Q: The target is a bacterial monooxygenase: MNNHLFIIARIFPKTEFFAQAKQAILSIVPNTLEEEGCLQFAVHEDGKCLFLYEEWRSQEDLEKHYTMPYIAPIFEAYKEWLKEPVEINKLERLV

The starting binder is a nanobody: QLQLQESGPGLVKPSETLSLTCTVSGGSISPFLKLWSWIRQPPGKGLEWIGHIDLFGSTRYNPSLENRVTISVDTSKNQFSLKLSSVTAADTAVYYCARGHLLDWPSGIYDYRGQGTLVTVSS

Modelled complex:
Amino acid sequence: MNNHLFIIARIFPKTEFFAQAKQAILSIVPNTLEEEGCLQFAVHEDGKCLFLYEEWRSQEDLEKHYTMPYIAPIFEAYKEWLKEPVEINKLERLV
Amino acid sequence: QLQLQESGPGLVKPSETLSLTCTVSGGSISPFLKLWSWIRQPPGKGLEWIGHIDLFGSTRYNPSLENRVTISVDTSKNQFSLKLSSVTAADTAVYYCARGHLLDWPSGIYDYRGQGTLVTVSS
Repeated sequence: MNNHLFIIARIFPKTEFFAQAKQAILSIVPNTLEEEGCLQFAVHEDGKCLFLYEEWRSQEDLEKHYTMPYIAPIFEAYKEWLKEPVEINKLERLV
Repeated sequence: QLQLQESGPGLVKPSETLSLTCTVSGGSISPFLKLWSWIRQPPGKGLEWIGHIDLFGSTRYNPSLENRVTISVDTSKNQFSLKLSSVTAADTAVYYCARGHLLDWPSGIYDYRGQGTLVTVSS
């Protein structure tokens, strides 16, 4: 049975913090990809929103990711940088 | 084992503000993916979602109530609260605090729920 977790996270920074929010996410990509439970971590943007397409071995591995020390500065900054709450959609893979 | 307990006045006068506190024990108000939620059940009706707040203070509210609702968190007391202003008899209900999960949103799935507290708006 395939119980991998597929999500897309949408991050909506305030305009004045968009570049900083983008750089912060990009800075953690190497560490994130080294986590045993991370199978994909792709970052896209459209100039207003950051889109993180992620595949995790399990929901528990995603929750462990959020406890990593390199994540904490991002979560603290997001209290100030975000225009809207983070949106996360759970996905089912079709192809 | 996480437990949630509602507290506050059981009787509120019309036009006043309903104020409830949820005390969380056996765990902390901290994980990013948790949604600290308020729901209610008016007499003879189904459950109605009121709103939620996350660790960062971001809120979402039921559109039918959003002009009257404030949800806040006090991490130092491990509590979160509901204020519902300008109440009427229609706001009489059993109020529950509950913990949801961002990955389940907008589904009404909660892994912990308080026992509920009846709030009557007397008019």

Where do they meet?

A: The target site spans helix residues including Gln59, Glu63, Tyr66 and Phe75, a loop from Leu82 to Val86, and strand residues including Leu5 and Ile88. Numbering is sequential along each chain, with no antibody scheme. Every structure and effect on binding here is computed by a predictive model, not measured.

Q: In the binder's CDR1, Leu33 rests against target Leu62 and Tyr66. In CDR2, Arg60 touches target Pro85 and hydrogen-bonds to the Val86 backbone. Good or bad for binding: L33I with R60K?

A: Bad, by prediction. The variant has no reliable modelled placement, so contacts cannot explain the result.

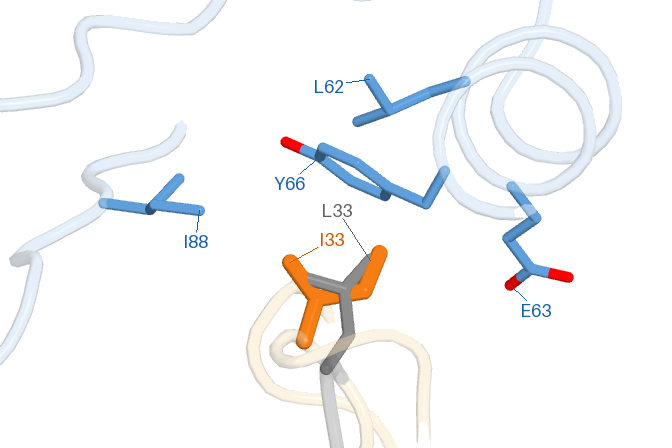
L33I near target Leu62, Glu63, Tyr66 and Ile88, with the old side chain gray, the new one orange and target residues blue. Throughout, dashed lines are the polar contacts of just the one model drawn; some don't hold up in repeat predictions, and the text doesn't count them.

Q: Leu102, in CDR3, lies against target Ile88. Does L102I with R60K strengthen binding?

A: No, predicted binding gets weaker. Again the binder's position is uncertain. Both variants share R60K, but neither isolates it.

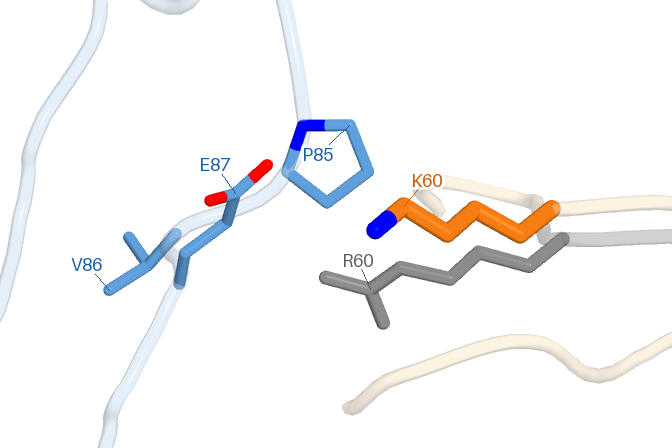
R60K beside target Pro85, Val86 and Glu87.

Q: Binder Leu103 touches target Gln59 and shares Ile88 with Leu102. Tighter or looser after L102F and L103Q?

A: Looser, in the model, with no dependable arrangement to show why. The starting design stays ahead.

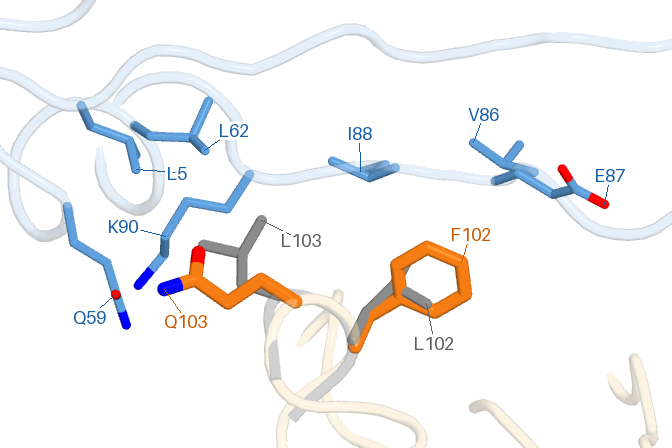
L102F and L103Q, laid onto the earlier design's pose, near target Gln59, Val86 and Ile88.

Q: Phe56, in CDR2, sits against target Phe75. Could F56L boost affinity?

A: Yes, a large boost is predicted, making this the best design so far. Leu56 keeps target Phe75 and adds Lys79, while binder Leu103 reaches target Leu5. A smaller, more flexible side chain may settle against this helix more easily than a rigid ring.

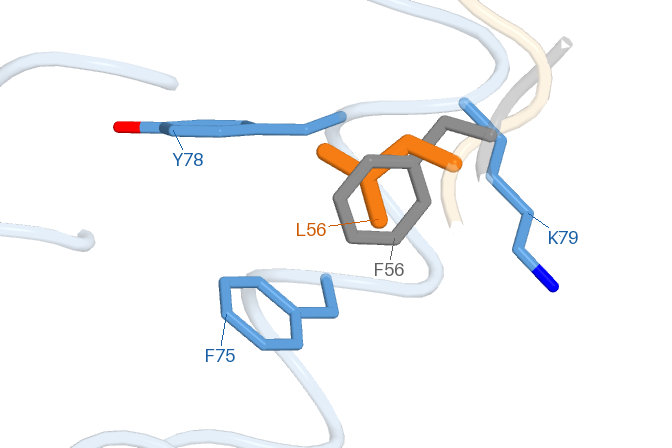
F56L beside target Phe75, Tyr78 and Lys79.

Q: With Leu56 carried forward, binder Phe32 touches target Tyr66, Phe75 and Val86. Does F32W improve binding, or is it a liability?

A: It's a predicted liability. Trp32 keeps both aromatic partners but loses Val86, and binder Leu103 leaves target Leu5. The larger ring probably fits this hydrophobic patch less well.

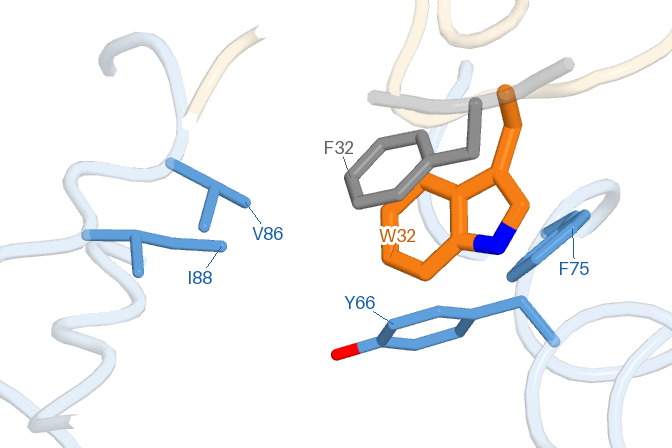
F32W among target Tyr66, Phe75, Val86 and Ile88.

Q: Binder Ser58 touches target Pro85, and binder His101 hydrogen-bonds to target Gln59 and Glu63. Good or bad: S58F with H101D?

A: Good, as modelled, and both join the best design so far. Phe58 spreads over target Leu82, Lys83, Glu84 and Pro85, plausibly burying more of the loop. Asp101 keeps the Gln59 bond but sits near the similarly negative Glu63, which now forms a salt bridge with binder Lys34. This variant alone cannot divide the credit.

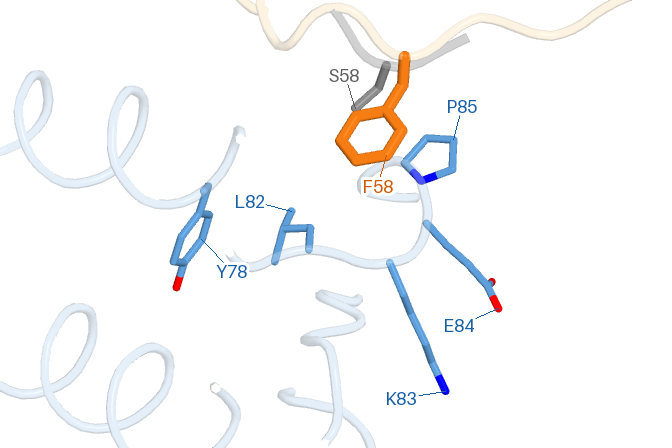
S58F beside target Tyr78 and Leu82 through Pro85.

Q: Binder Leu55 only grazes target Phe75 and Lys79, while Leu102 still meets target Ile88. Does L55I with L102W strengthen binding?

A: No, modelled binding gets much weaker. Ile55 has no lasting contact, and Trp102 keeps Ile88. Binder Arg60 exchanges Pro85 and its Val86 bond for a salt bridge with target Glu87. Binder Leu56 gains target Tyr78, and Phe58 loses target Lys83. A disturbed hold on the loop may be the cost.

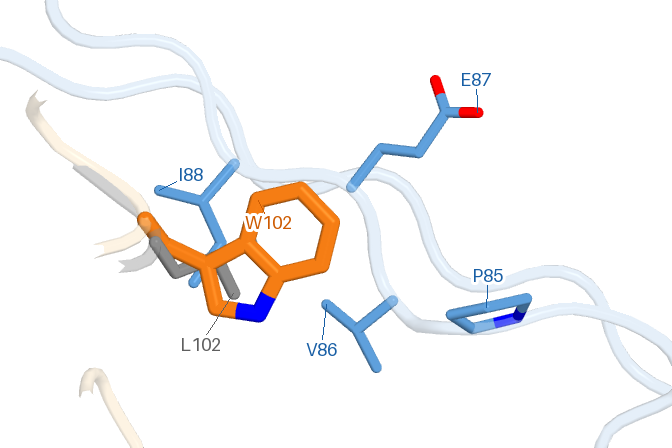
L102W near target Pro85, Val86, Glu87 and Ile88.

Q: Binder Phe58 covers the target loop from Leu82 to Pro85. Tighter or looser after F58S?

A: Looser, by prediction. Serine reaches only Pro85. Because Asp101 stays, this isolates a benefit of Phe58, probably the broad surface its ring lays against the loop.

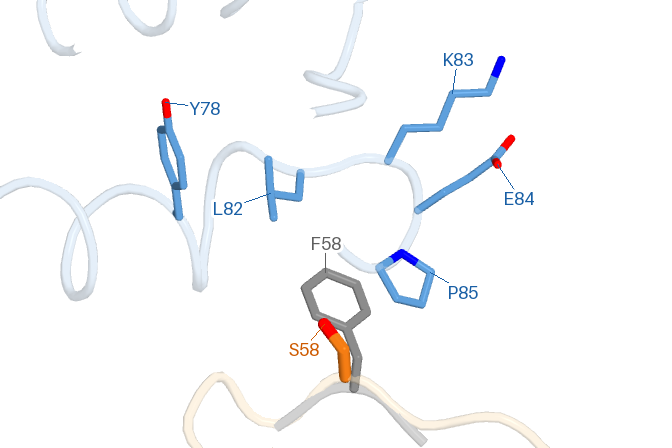
F58S beside target Tyr78 and Leu82 through Pro85.

Q: Binder Leu56 touches target Phe75 and Lys79, and Phe58 lies along that same loop. Could L56V with F58W boost affinity?

A: No, it is expected to reduce it. Val56 keeps both partners and adds target Tyr78, while Trp58 keeps the loop contacts. The contacts don't explain the decline.

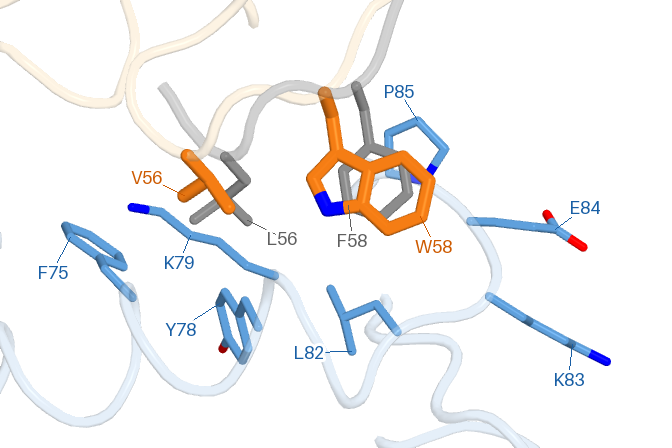
L56V and F58W near target Phe75, Tyr78, Lys79 and Leu82 through Pro85.

Q: Take binder Phe58 on the loop together with Leu102 on target Ile88. Does F58S with L102I improve binding, or is it a liability?

A: It's a liability in the model. Ile102 still touches Ile88, but Ser58 retains only Pro85. Reduced loop coverage could suffice to explain this, leaving isoleucine's own effect unclear.

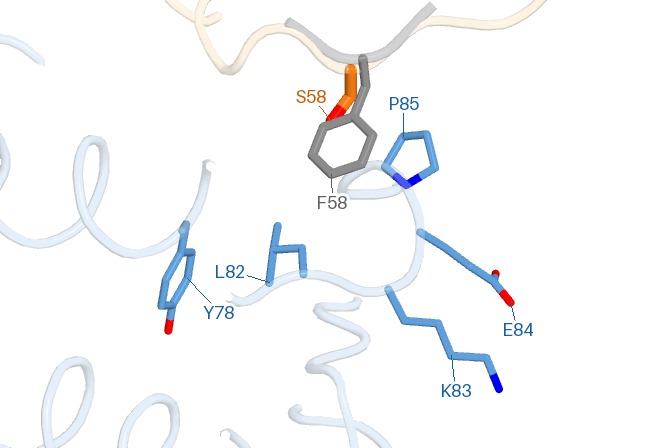
F58S with target Tyr78, Leu82, Lys83, Glu84 and Pro85.

Q: Binder Arg60 holds target Pro85 and the Val86 backbone, and Leu103 meets target Gln59 and Ile88. Good or bad: R60N with L103Y?

A: Very bad, as computed. Tyr103 keeps both partners, hydrogen-bonds to Gln59 and reaches target Lys90, but Asn60 makes no stable contact. Binder Leu56 also trades target Lys79 for Tyr78. Asparagine may be too short to reach the loop, though either replacement could contribute.

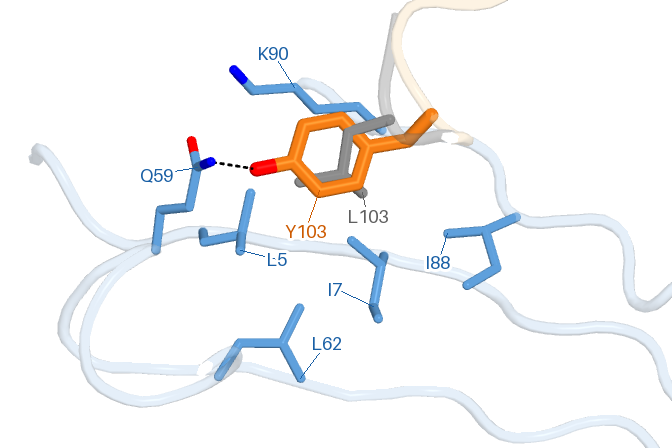
L103Y among target Leu5, Gln59, Ile88 and Lys90.

Q: Binder Leu55 brushes target Phe75 and Lys79, while Gly108, in CDR3, has no regular target partner. Does L55A with G108L strengthen binding?

A: Yes, it strengthens predicted binding, and both enter the best design so far. Ala55 just skims Lys79, and Leu108 has no regular partner either, so contacts don't account for the gain. An indirect effect on the binder's loop shapes is possible, from either replacement.

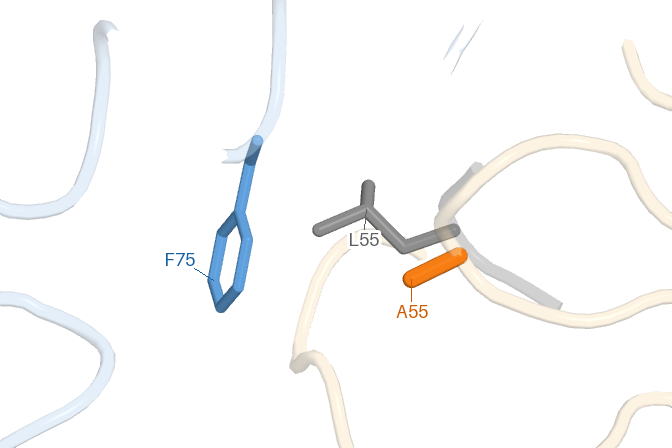
L55A near target Phe75.

Q: In that design, binder Leu33 leans on target Tyr66. Tighter or looser after L33R?

A: Much looser, by prediction. Arg33 keeps Tyr66, adds target Ile88 and forms a salt bridge with Glu63, while binder Leu103 gains target Lys90. However, the hydrogen bonds from binder Arg60 to Val86 and binder Asp101 to Gln59 disappear. Accommodating the long, charged side chain may shift the binder at a cost the salt bridge cannot repay.

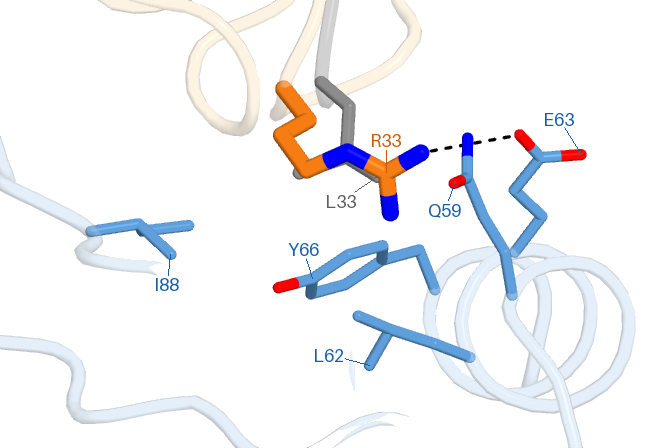
L33R among target Gln59, Glu63, Tyr66 and Ile88.

Q: Binder Arg60 contacts target Pro85 and Val86, and Leu102 contacts target Ile88. Could R60L with L102Y boost affinity?

A: No, a large reduction is predicted. Leu60 has no persistent contact, while Tyr102 keeps Ile88. Binder Phe32, Leu33 and Leu103 gain target Ile88, Leu62 and Leu5, respectively. Leucine's side chain cannot supply arginine's hydrogen bond, and tyrosine may be too bulky, but the effects aren't separable.

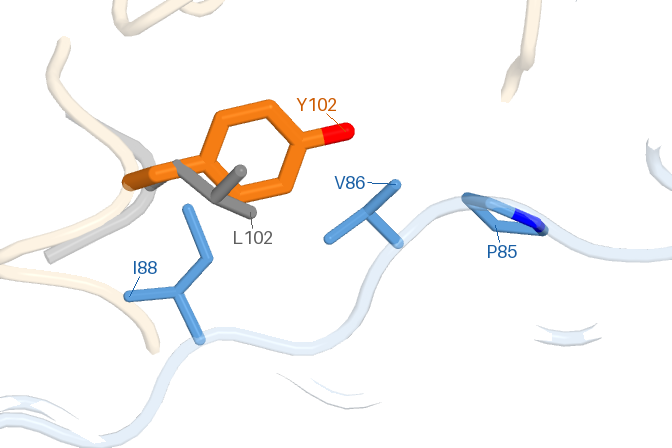
L102Y near target Pro85, Val86 and Ile88.

Q: Binder Phe58 now touches target Leu82, Glu84 and Pro85. With Ala55 and Leu108 present, does F58S improve binding, or is it a liability?

A: It's again a predicted liability. Ser58 keeps only Pro85, although binder Leu56 picks up target Tyr78. The ring's coverage appears to matter in this setting too.

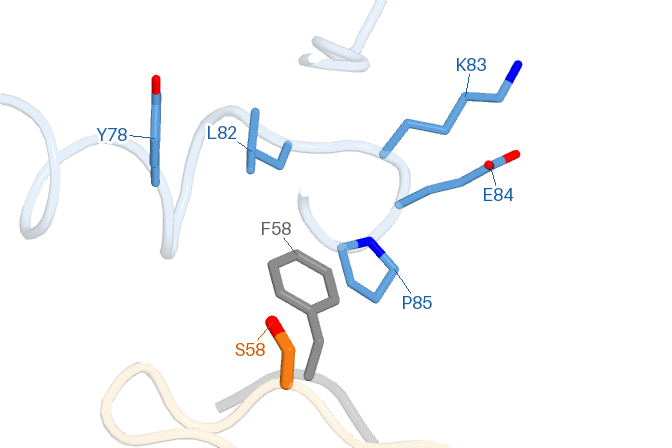
F58S near target Tyr78 and Leu82 through Pro85.

Q: Gly100, in CDR3, has no consistent contact with the target. Good or bad: G100V?

A: Bad, in the model. Val100 finds no partner either. Binder Leu33 and Leu103 gain target Leu62 and Leu5, but Arg60 loses its bond to target Val86. Glycine allows backbone shapes that valine disfavors, so a reshaped CDR3 might alter how the binder sits.

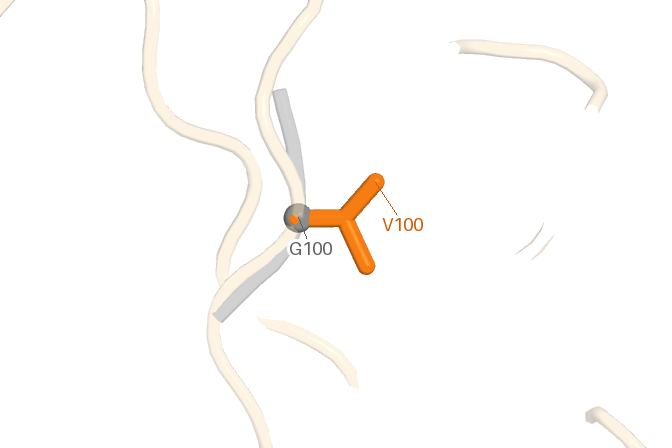
G100V, with no target residue close enough to be drawn.

Q: Binder Phe32 nestles against target Tyr66, Phe75 and Val86, and Arg60 holds target Pro85 and the Val86 backbone. Does F32V with R60Y strengthen binding?

A: No, computed binding gets far weaker. Val32 keeps Tyr66 and Phe75, and Tyr60 keeps Pro85, but both lose Val86. Binder Leu33 gains target Leu62, while Leu56 loses target Lys79. Giving up both packing and hydrogen bonding at Val86 is a plausible cause.

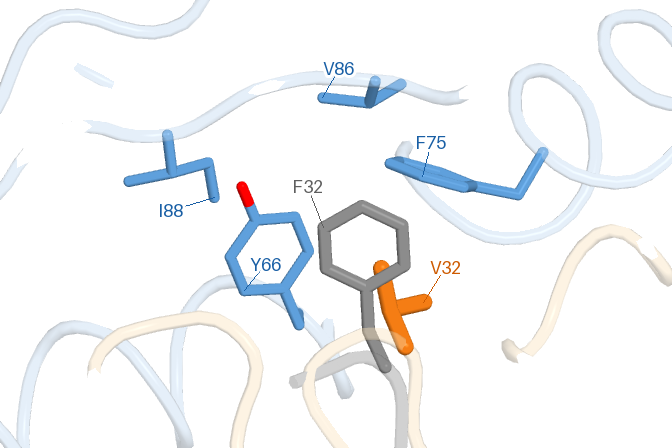
F32V among target Tyr66, Phe75, Val86 and Ile88.

Q: Binder Leu102 rests on target Ile88. Tighter or looser after L102W alone?

A: Much looser, as predicted by the model. Trp102 touches target Ile88 and Pro85, while binder Arg60 loses Pro85 and the Val86 bond and pairs with target Glu87. Binder Phe32 gains target Ile88, and Leu103 gains target Leu5. Arg60 makes the same switch when L102W accompanies L55I, suggesting that the bulky ring displaces it from the loop.

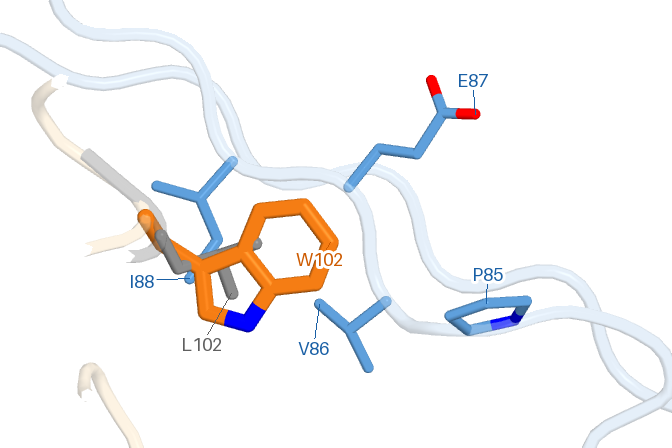
L102W beside target Pro85, Val86, Glu87 and Ile88.

Q: Which design comes out best overall?

A: The one carrying L55A, F56L, S58F, H101D and G108L: QLQLQESGPGLVKPSETLSLTCTVSGGSISPFLKLWSWIRQPPGKGLEWIGHIDALGFTRYNPSLENRVTISVDTSKNQFSLKLSSVTAADTAVYYCARGDLLDWPSLIYDYRGQGTLVTVSS

It is predicted to bind far better than the start, and its interface is modelled with confidence.

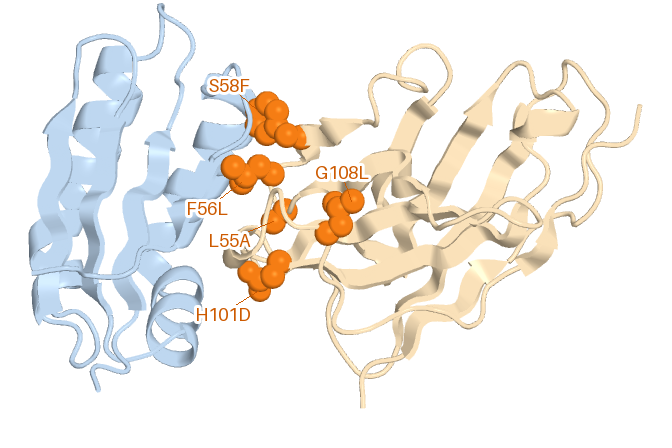
The whole final complex, with the target pale blue, the binder pale orange and side chains that differ from the start as orange spheres.

Q: What does this target want from a binder?

A: The predictions favor hydrophobic side chains sized to their patches. The clearest cases are binder Leu56 against target Phe75 and Lys79, binder Phe58 across target Leu82, Glu84 and Pro85, and binder Phe32 among target Tyr66, Phe75 and Val86. Leucines at binder positions 33, 102 and 103 complete the packing against target Tyr66, Ile88 and Gln59.

They also favor keeping binder Arg60 bonded to the target's Val86 backbone. Every variant that loses this bond fares worse, although Arg60 is never replaced alone. On the polar side, the best design pairs binder Lys34 with target Glu63 and binder Asp101 with target Gln59. The individual value of Asp101, Ala55 and Leu108 remains unresolved.

In the binder, the predictions argue against tryptophan at 32 or 102, arginine at 33, phenylalanine at 56, serine at 58 and valine at 100. Extra contacts, even salt bridges, appear to be a poor trade when they cost the hold on the target's loop.